# Editing a nanobody against Listeria Lin2345

The nanobody covers a mostly helical surface of Lin2345, a protein from Listeria. The site includes a nonpolar patch of methionine and leucines, a cluster of asparagine and glutamine side chains, and two glutamates next to a loop.

The target sequence, which may be one domain of the protein, is: MSDYYLTKKRWQAISTNDRTADGTFFYGVKTTKIFCFPSCKSRLPKKENIVIFHSKEEATSHGFRPCKRCKSGGKSLPDTEWVGNIKAYIEENFAKPLTLQIIADDCHGSPYHLHRTFKRITDITPITYLDNIRIDYAKNQLQNTTLSIELIGKMSGFPNSSHFSTTFKRHTALSPNQFRKEQK

The starting nanobody is: QVQLVESGGGLVQAGGSLRLSCAASGLLLDAYTNGWFRQAPGKEREFVAAIIQGGMEVYADSVKGRFTISRDNSKNTQYLQMNSLKPEDTAVYYCAALGRRAAISVSRVDYWGQGTQVTVSS

Computed backbone of the complex, before any changes:
Amino acid sequence: MSDYYLTKKRWQAISTNDRTADGTFFYGVKTTKIFCFPSCKSRLPKKENIVIFHSKEEATSHGFRPCKRCKSGGKSLPDTEWVGNIKAYIEENFAKPLTLQIIADDCHGSPYHLHRTFKRITDITPITYLDNIRIDYAKNQLQNTTLSIELIGKMSGFPNSSHFSTTFKRHTALSPNQFRKEQK
Amino acid sequence: QVQLVESGGGLVQAGGSLRLSCAASGLLLDAYTNGWFRQAPGKEREFVAAIIQGGMEVYADSVKGRFTISRDNSKNTQYLQMNSLKPEDTAVYYCAALGRRAAISVSRVDYWGQGTQVTVSS
Repeated sequence: MSDYYLTKKRWQAISTNDRTADGTFFYGVKTTKIFCFPSCKSRLPKKENIVIFHSKEEATSHGFRPCKRCKSGGKSLPDTEWVGNIKAYIEENFAKPLTLQIIADDCHGSPYHLHRTFKRITDITPITYLDNIRIDYAKNQLQNTTLSIELIGKMSGFPNSSHFSTTFKRHTALSPNQFRKEQK
Repeated sequence: QVQLVESGGGLVQAGGSLRLSCAASGLLLDAYTNGWFRQAPGKEREFVAAIIQGGMEVYADSVKGRFTISRDNSKNTQYLQMNSLKPEDTAVYYCAALGRRAAISVSRVDYWGQGTQVTVSS
């Protein structure tokens, strides 16, 4: 009998950081794909985003990775896996107002450590990676829709039209409007 | 098996309101860009509204300020609240699921509903 439900007892263990529950189950966070001990001091996830695992092997087989903070996998997360999680986070959240601090908090690291590790492994900064994702998204919308330039900028996560136009031109050598017109 | 099922369409007088629902099964709506498109008689299917990455709501200019898209993840259902309806809003309305980074266009929709008729009389 498999019992993967977030019961009241399991929720109480998670919400109170109950160390005595460690080893009886793990919880995964669907939005980040990280699994933790019940005692983990990380931000308490919403109940709807929690899945229960009975072993770390079960969690990894479902694509969840150990938490760097509580070390639910028994050792520190390798830097390459952590960078993979950071990329996935950026790809899932690029339209939101992201800062290095926000990315670091949600990926369970410090801004300086995250920045240096990401750059060492990928040769670019996390913010440059974010910009690349946003610009690729904007190009796709410009080429394949009639949505206004202003709306596409907002959809791509840029705070205002000026920032969007400047960043887009820096990446493509064309303004968004010029880019759309030349694709005809 | 993925299914998107629209409901809530019907006949309404100009200035009236309708609320469309789209219940999803076989996929989780919050893993997709969720959208509504519509097709008036003799016209091509056109974009109406979407919820994109990060929960941002996007609207076609013709419906902005009158229509509101929303999603209830606990029911795996998205909604289109249509206020101040005009005869030009008369169409079959389709809910749609697109890849999270897909262009919001008819050709990029992964899954369509069967559609629900909305008729706005003068």

Residues are numbered sequentially along each chain, not by an antibody scheme. All structures and outcomes here come from computation rather than experiment.

The nanobody's CDR2 loop lies across the target's Leu151, Lys154 and Met155 and reaches its Glu91 and Glu92. CDR3 runs along the target's Asn140, Gln141 and Asn144, while the nanobody's framework Phe47 rests on target Leu147. Each candidate is made from and compared with the best design so far, called the reference.

## Q53P

What happens when proline replaces Gln53 in CDR2? The predicted effect is neutral. Glutamine hydrogen-bonds to the backbone of target Glu91 and Glu92 and leans on Glu92 and Phe94, whereas proline only grazes target Ala95. Those bonds appear dispensable, or perhaps a stiffer loop offsets their loss. The starting design remains the reference.

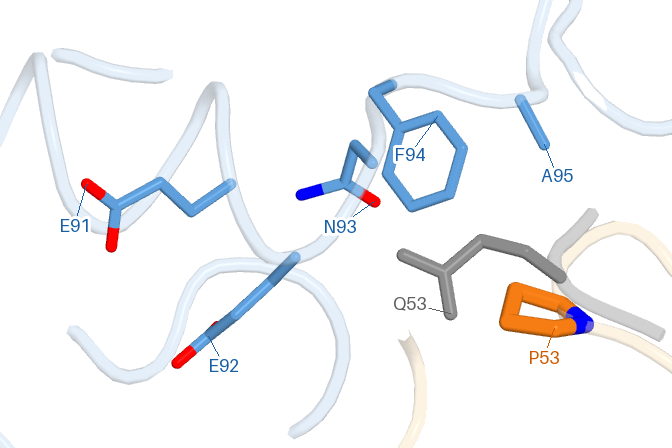
Q53P is shown near target Glu91, Glu92, Phe94 and Ala95, with the old side chain gray, the new one orange and the target blue. Here and below, any dashes link polar atoms that lie close in one sampled model; only those that persist from model to model count as bonds in the text.

## I52T

How does threonine fare in place of CDR2's Ile52? The candidate is less likely to bind, by the model. Both residues touch target Met155, but a hydroxyl probably suits that nonpolar neighbor poorly. Although binder Met56 gains contact with target Leu151, binder Gln53 loses its links to target Glu91 and Phe94, and binder Arg100 loses its salt bridge to target Glu92.

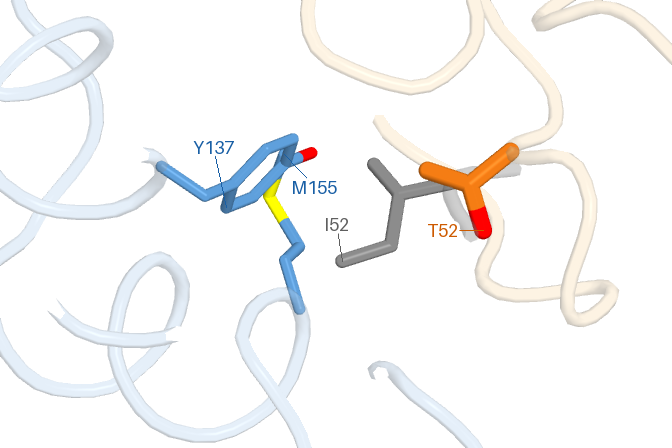
I52T is shown with target Tyr137 and Met155.

## Q53K

What does a positive charge at binder position 53 do? Its predicted effect is negative. Lysine forms a salt bridge with target Glu92 but gives up glutamine's backbone bonds and its contact with target Phe94. Proline loses those without penalty, so the cost may lie in lysine itself, which is flexible and hard to strip of water.

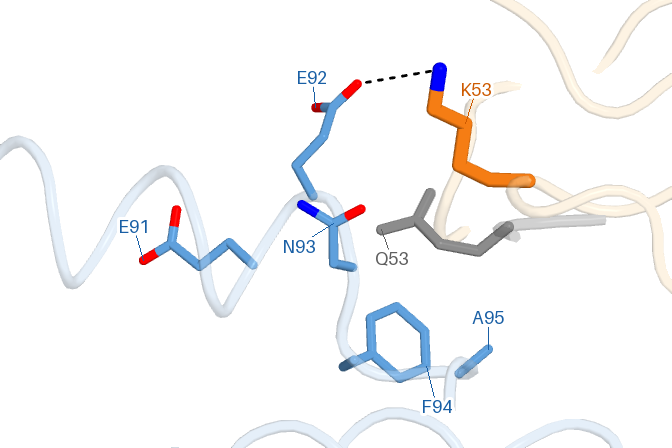
Q53K appears beside target Glu91, Glu92 and Phe94.

## R101I+A102P

What follows when CDR3's Arg101 and Ala102 become isoleucine and proline? The predicted effect is strongly negative. The original residues hydrogen-bond through their backbones to target Asn140 and Gln141, respectively, and the edited nanobody cannot be placed reliably. Proline restricts the backbone and lacks an amide hydrogen, which could disrupt this pairing, but either edit may be responsible.

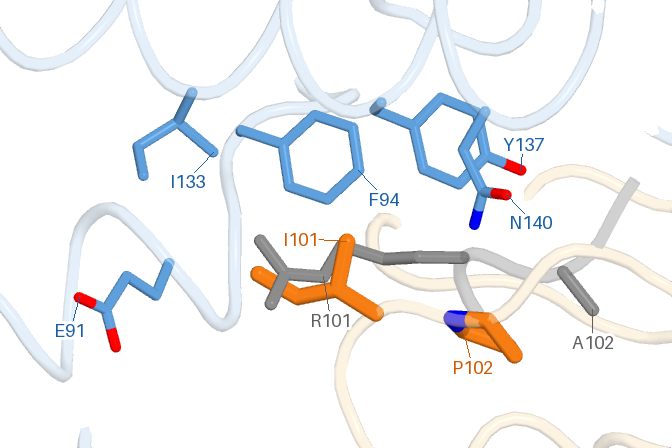
R101I+A102P is drawn with target Glu91, Phe94, Tyr137 and Asn140.

## M56E

How does glutamate compare with Met56 in CDR2? By the model, it makes binding far less likely. Methionine lies against target Lys154 and Met155, while the variant has no dependable bound arrangement. Despite the nearby lysine, this spot seems to favor nonpolar packing over a negative charge.

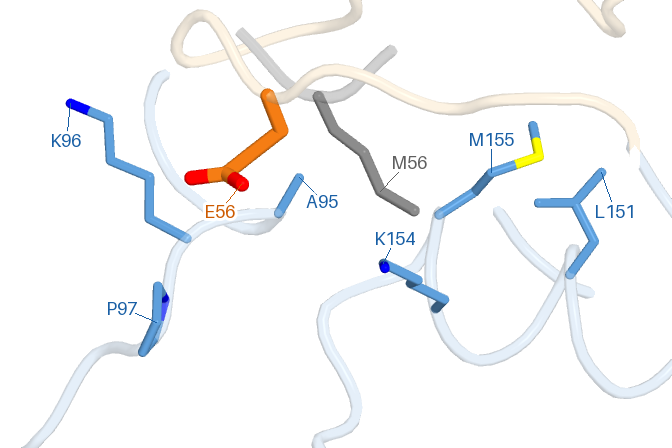
M56E is shown near target Leu151, Lys154 and Met155.

## R108Y

Does exchanging CDR3's Arg108 for tyrosine matter? The prediction is essentially unchanged. Tyrosine keeps a hydrogen bond to target Asn144 and also rests against that residue. The extra contact brings no evident benefit, and the edit is not kept.

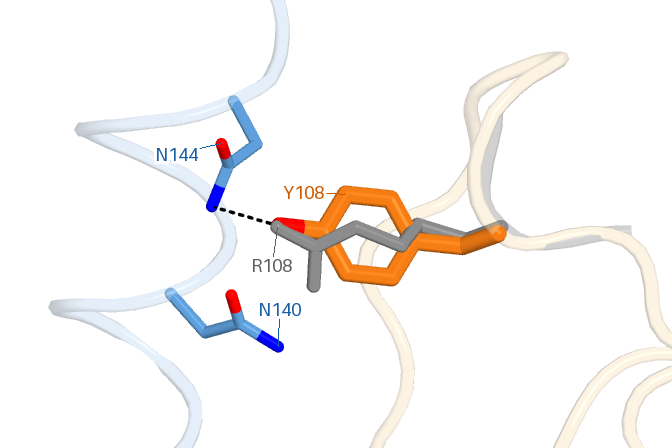
R108Y appears with target Asn140 and Asn144.

## G54S+R100D

What if CDR2's Gly54 becomes serine and CDR3's Arg100 becomes aspartate? Together their predicted effect is negative. Glycine only skims target Lys96, and serine settles against target Ala95. Aspartate gives up the salt bridge to target Glu92 and merely brushes Tyr137, while binder Gln53 loses its links to target Glu91 and Phe94. Repulsion from the glutamates is plausible, though neither edit is tested alone.

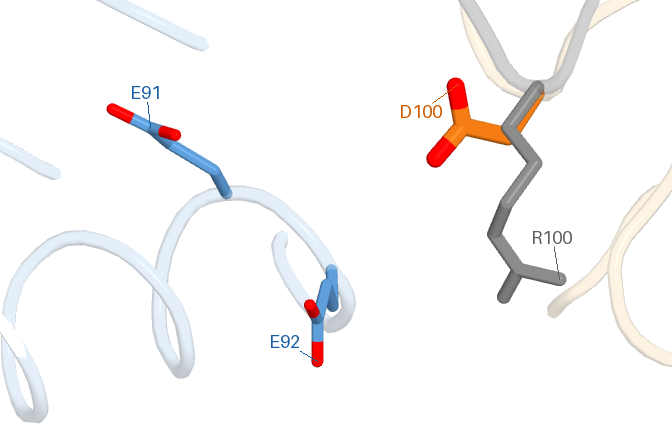
R100D is shown with target Glu91 and Glu92.

## A103W

What comes of putting tryptophan at CDR3's Ala103? The nanobody is far less likely to bind, by the model. Alanine nestles against target Asn140 and Asn144, and with tryptophan no convincing complex emerges. The large ring probably cannot fit where the loop runs so close to the helix.

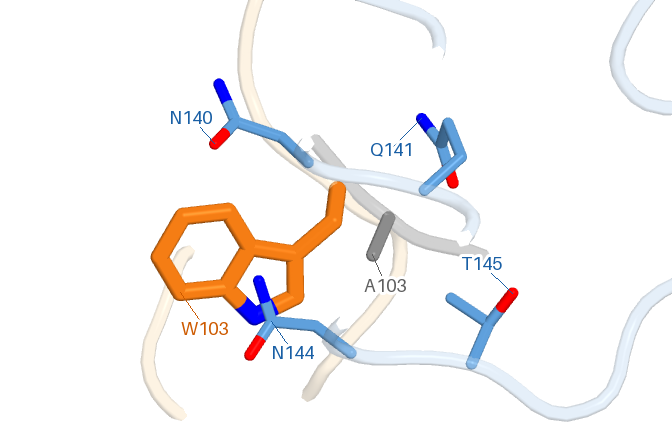
A103W is drawn beside target Asn140, Gln141 and Asn144.

## I52K+M56Y

How does CDR2 respond to lysine at 52 and tyrosine at 56? The pair has a large negative predicted effect. The original isoleucine and methionine both cover target Met155, and the variant's position on the target is uncertain. Charge beside a nonpolar patch, added bulk, or both could explain this.

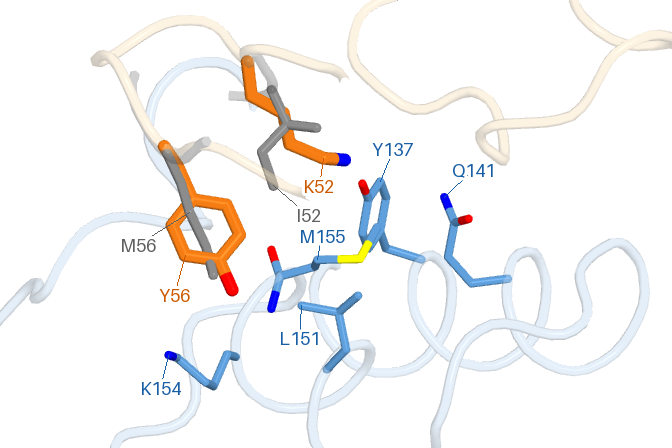
I52K+M56Y is overlaid on the reference pose near target Tyr137, Lys154 and Met155.

## R100H+A103N

What about histidine at 100 with asparagine at 103, both in CDR3? Binding becomes much less likely, by the model. The reference uses these positions for a salt bridge to target Glu92 and a close fit against target Asn140 and Asn144. The variant yields no trustworthy placement, so crowding at 103 is only one possible cause.

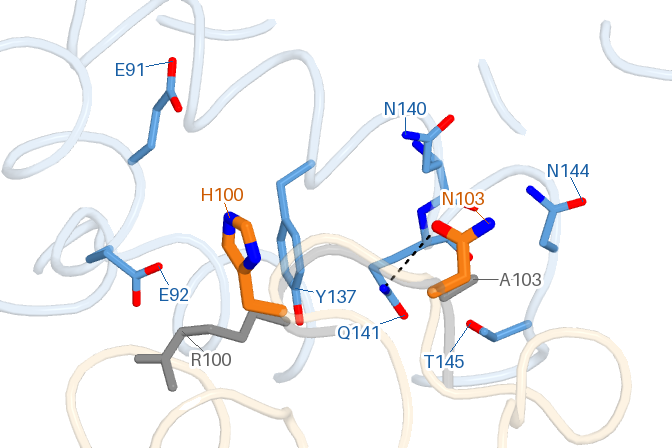
R100H+A103N appears with target Glu92, Asn140 and Asn144.

## V58W

What does enlarging CDR2's Val58 to tryptophan do? The predicted effect is sharply negative. Tryptophan keeps valine's contacts with target Leu151 and Met155 and adds Lys154, but binder Met56 leaves target Lys154 and Met155 for Ala95. New links also form from binder Gly54 to the backbone of target Glu92 and from binder Arg101 to target Ile133. The ring seems to displace a useful neighbor, at a cost these gains do not repay.

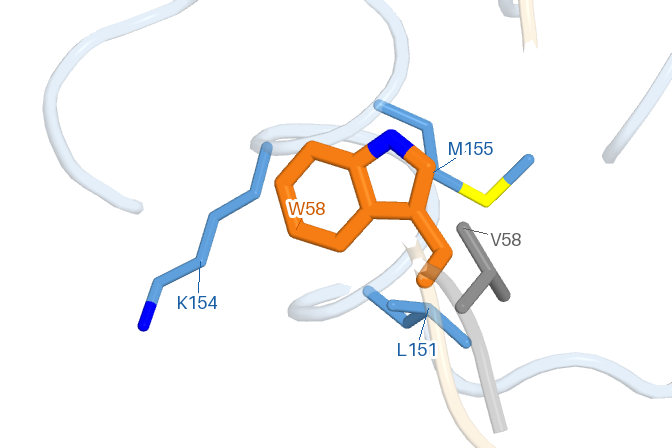
V58W is shown with target Leu151, Lys154 and Met155.

## R100N+A103S

How do asparagine at 100 and serine at 103 fare in CDR3? This candidate is less likely to bind, by the model. Asparagine loses the salt bridge and only grazes target Phe94 and Tyr137, while serine adds target Gln141 to alanine's contacts. Binder Gln53 gains contacts along target Asn93 to Ala95, but hydrogen bonds vanish from binder Arg101 to target Asn140 and from binder Arg108 to target Asn144. Either edit may be shifting CDR3.

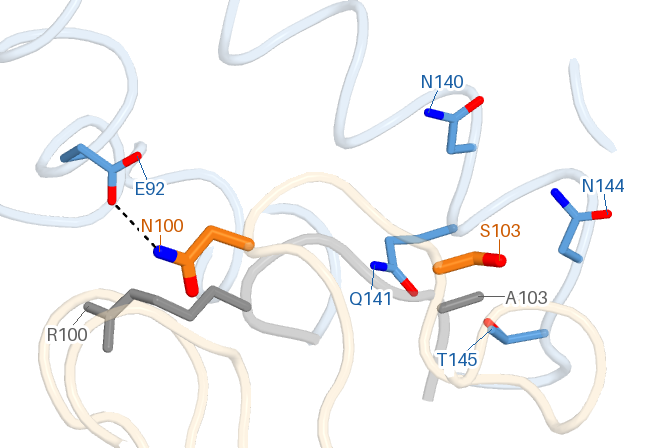
R100N+A103S is drawn with target Glu92, Asn140, Gln141 and Asn144.

## I52V

What happens when binder Ile52 is shortened to valine? The predicted effect is positive, and I52V enters the reference. Valine touches target Met155 as isoleucine does, so the contacts do not explain the gain. Set beside the similarly shaped threonine, it suggests a preference for a compact, fully nonpolar side chain.

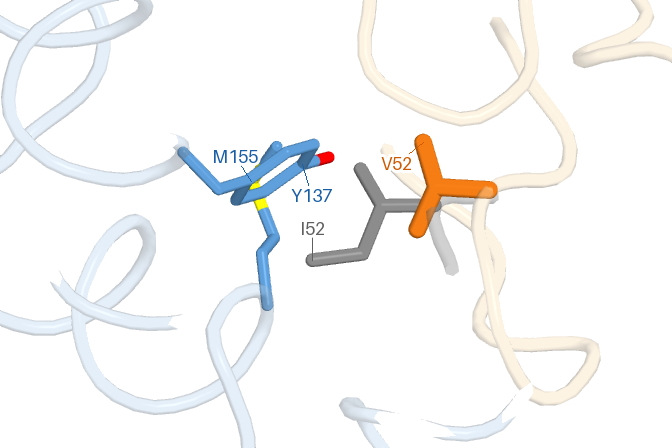
I52V appears beside target Tyr137 and Met155.

## I104H

How does histidine do in place of CDR3's Ile104? By the model, the candidate is far less likely to bind. Isoleucine bonds through its backbone to target Gln141 and presses against target Met155, whereas the variant cannot be positioned with confidence. A polar ring is probably a poor partner for that methionine.

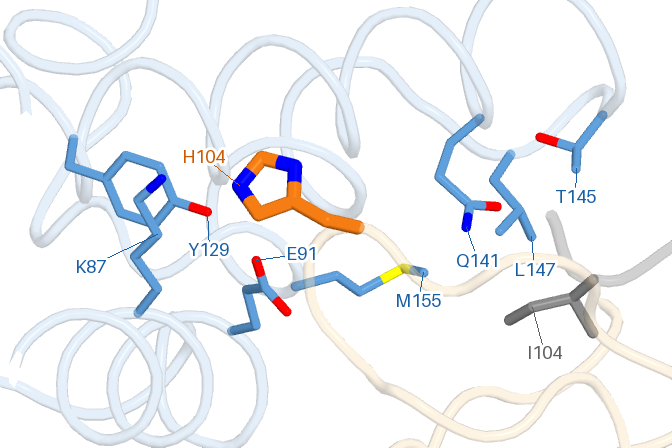
I104H is overlaid on the reference pose near target Gln141, Leu147 and Met155.

## S105G

What if CDR3's Ser105 becomes glycine? The edit has a negative predicted effect. Serine makes only faint contact with target Asn144, and glycine makes no lasting contact at all. So small a loss explains little, though added loop flexibility may contribute.

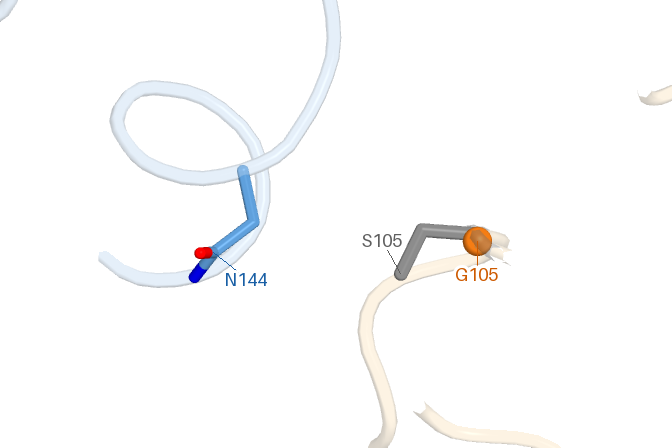
S105G is shown with target Asn144.

## I104L+S105A

What do leucine at 104 and alanine at 105 do to CDR3? They make binding more likely, by the model, and both join I52V in the reference. Leucine preserves the backbone bond to target Gln141 and the contact with Met155, while alanine, like serine, skims target Asn144. Binder Arg100 stops resting against target Glu92. The contacts offer no clear reason for the gain, and neither edit can be credited alone.

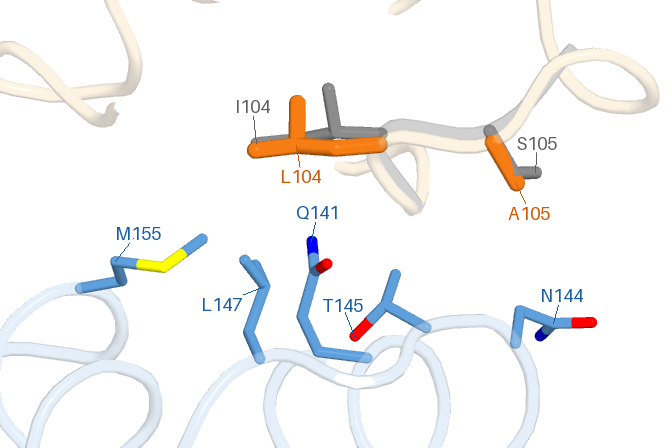
I104L+S105A is drawn with target Gln141, Asn144 and Met155.

## R108Q

How does glutamine compare with binder Arg108? Its predicted effect is positive, and the edit is carried forward. The hydrogen bond moves from target Asn144 to Asn140. Tyrosine also removes the charge but leaves the earlier reference unimproved, so the shorter amide and its new partner may be what matters.

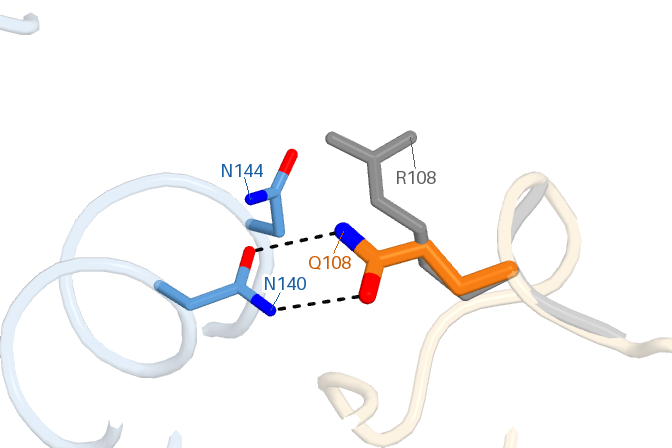
R108Q appears beside target Asn140 and Asn144.

## M56L+R100V

What results from leucine at CDR2's position 56 and valine at CDR3's position 100? Binding is about as likely as before, by the model, so the reference stands. Leucine keeps methionine's contacts with target Lys154 and Met155. Arginine, which in this reference bonds to the backbone of target Glu92, gives way to a valine that only brushes target Glu91, Phe94 and Tyr137. Binder Gln53 may compensate by touching target Asn93 and bonding to the backbone of Phe94 and Ala95.

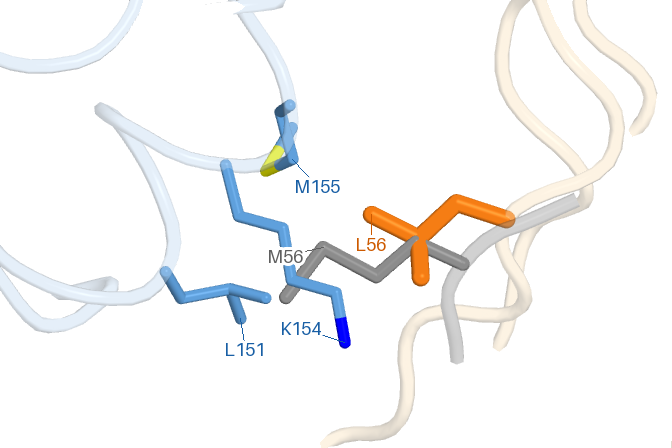
M56L is shown with target Leu151, Lys154 and Met155.

## I52V+I104L+S105A+R108Q

The best design overall carries these four edits and is far more likely to bind than the starting nanobody, by the model, with a confidently predicted interface.

Its sequence is: QVQLVESGGGLVQAGGSLRLSCAASGLLLDAYTNGWFRQAPGKEREFVAAIVQGGMEVYADSVKGRFTISRDNSKNTQYLQMNSLKPEDTAVYYCAALGRRAALAVSQVDYWGQGTQVTVSS

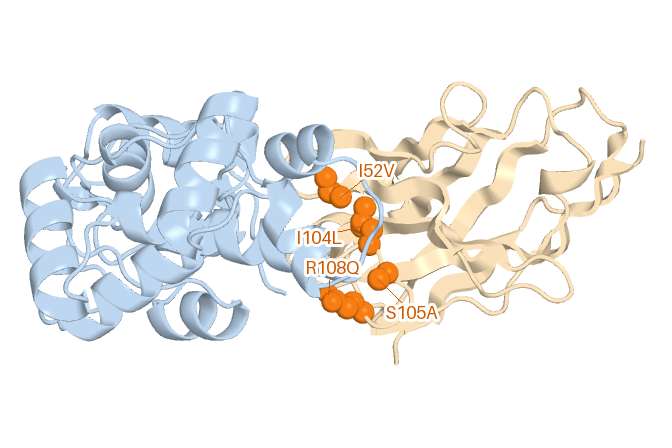
The final complex shows the target in pale blue and the binder in pale orange, with the side chains of I52V+I104L+S105A+R108Q as orange spheres.

## What this target wants from a binder

The predictions favor moderately sized nonpolar side chains around target Met155: valine at binder positions 52 and 58, methionine or possibly leucine at 56, and leucine or isoleucine at 104. Candidates with polar, charged or aromatic replacements at these positions all fare worse.

Along target Asn140, Gln141 and Asn144, they favor a close-fitting CDR3 with backbone hydrogen bonds from binder positions 101, 102 and 104. The preferred loop has alanine at 102, 103 and 105 and glutamine at 108. Bulk at 103, glycine at 105 and R101I+A102P are best avoided.

Near target Glu91 and Glu92, the predictions allow more freedom. Binder Gln53 and Arg100 supply hydrogen bonds, yet each can be replaced without loss in some candidate. Lysine at 53 is disfavored despite its salt bridge, so a new contact is worth judging by how the whole interface responds.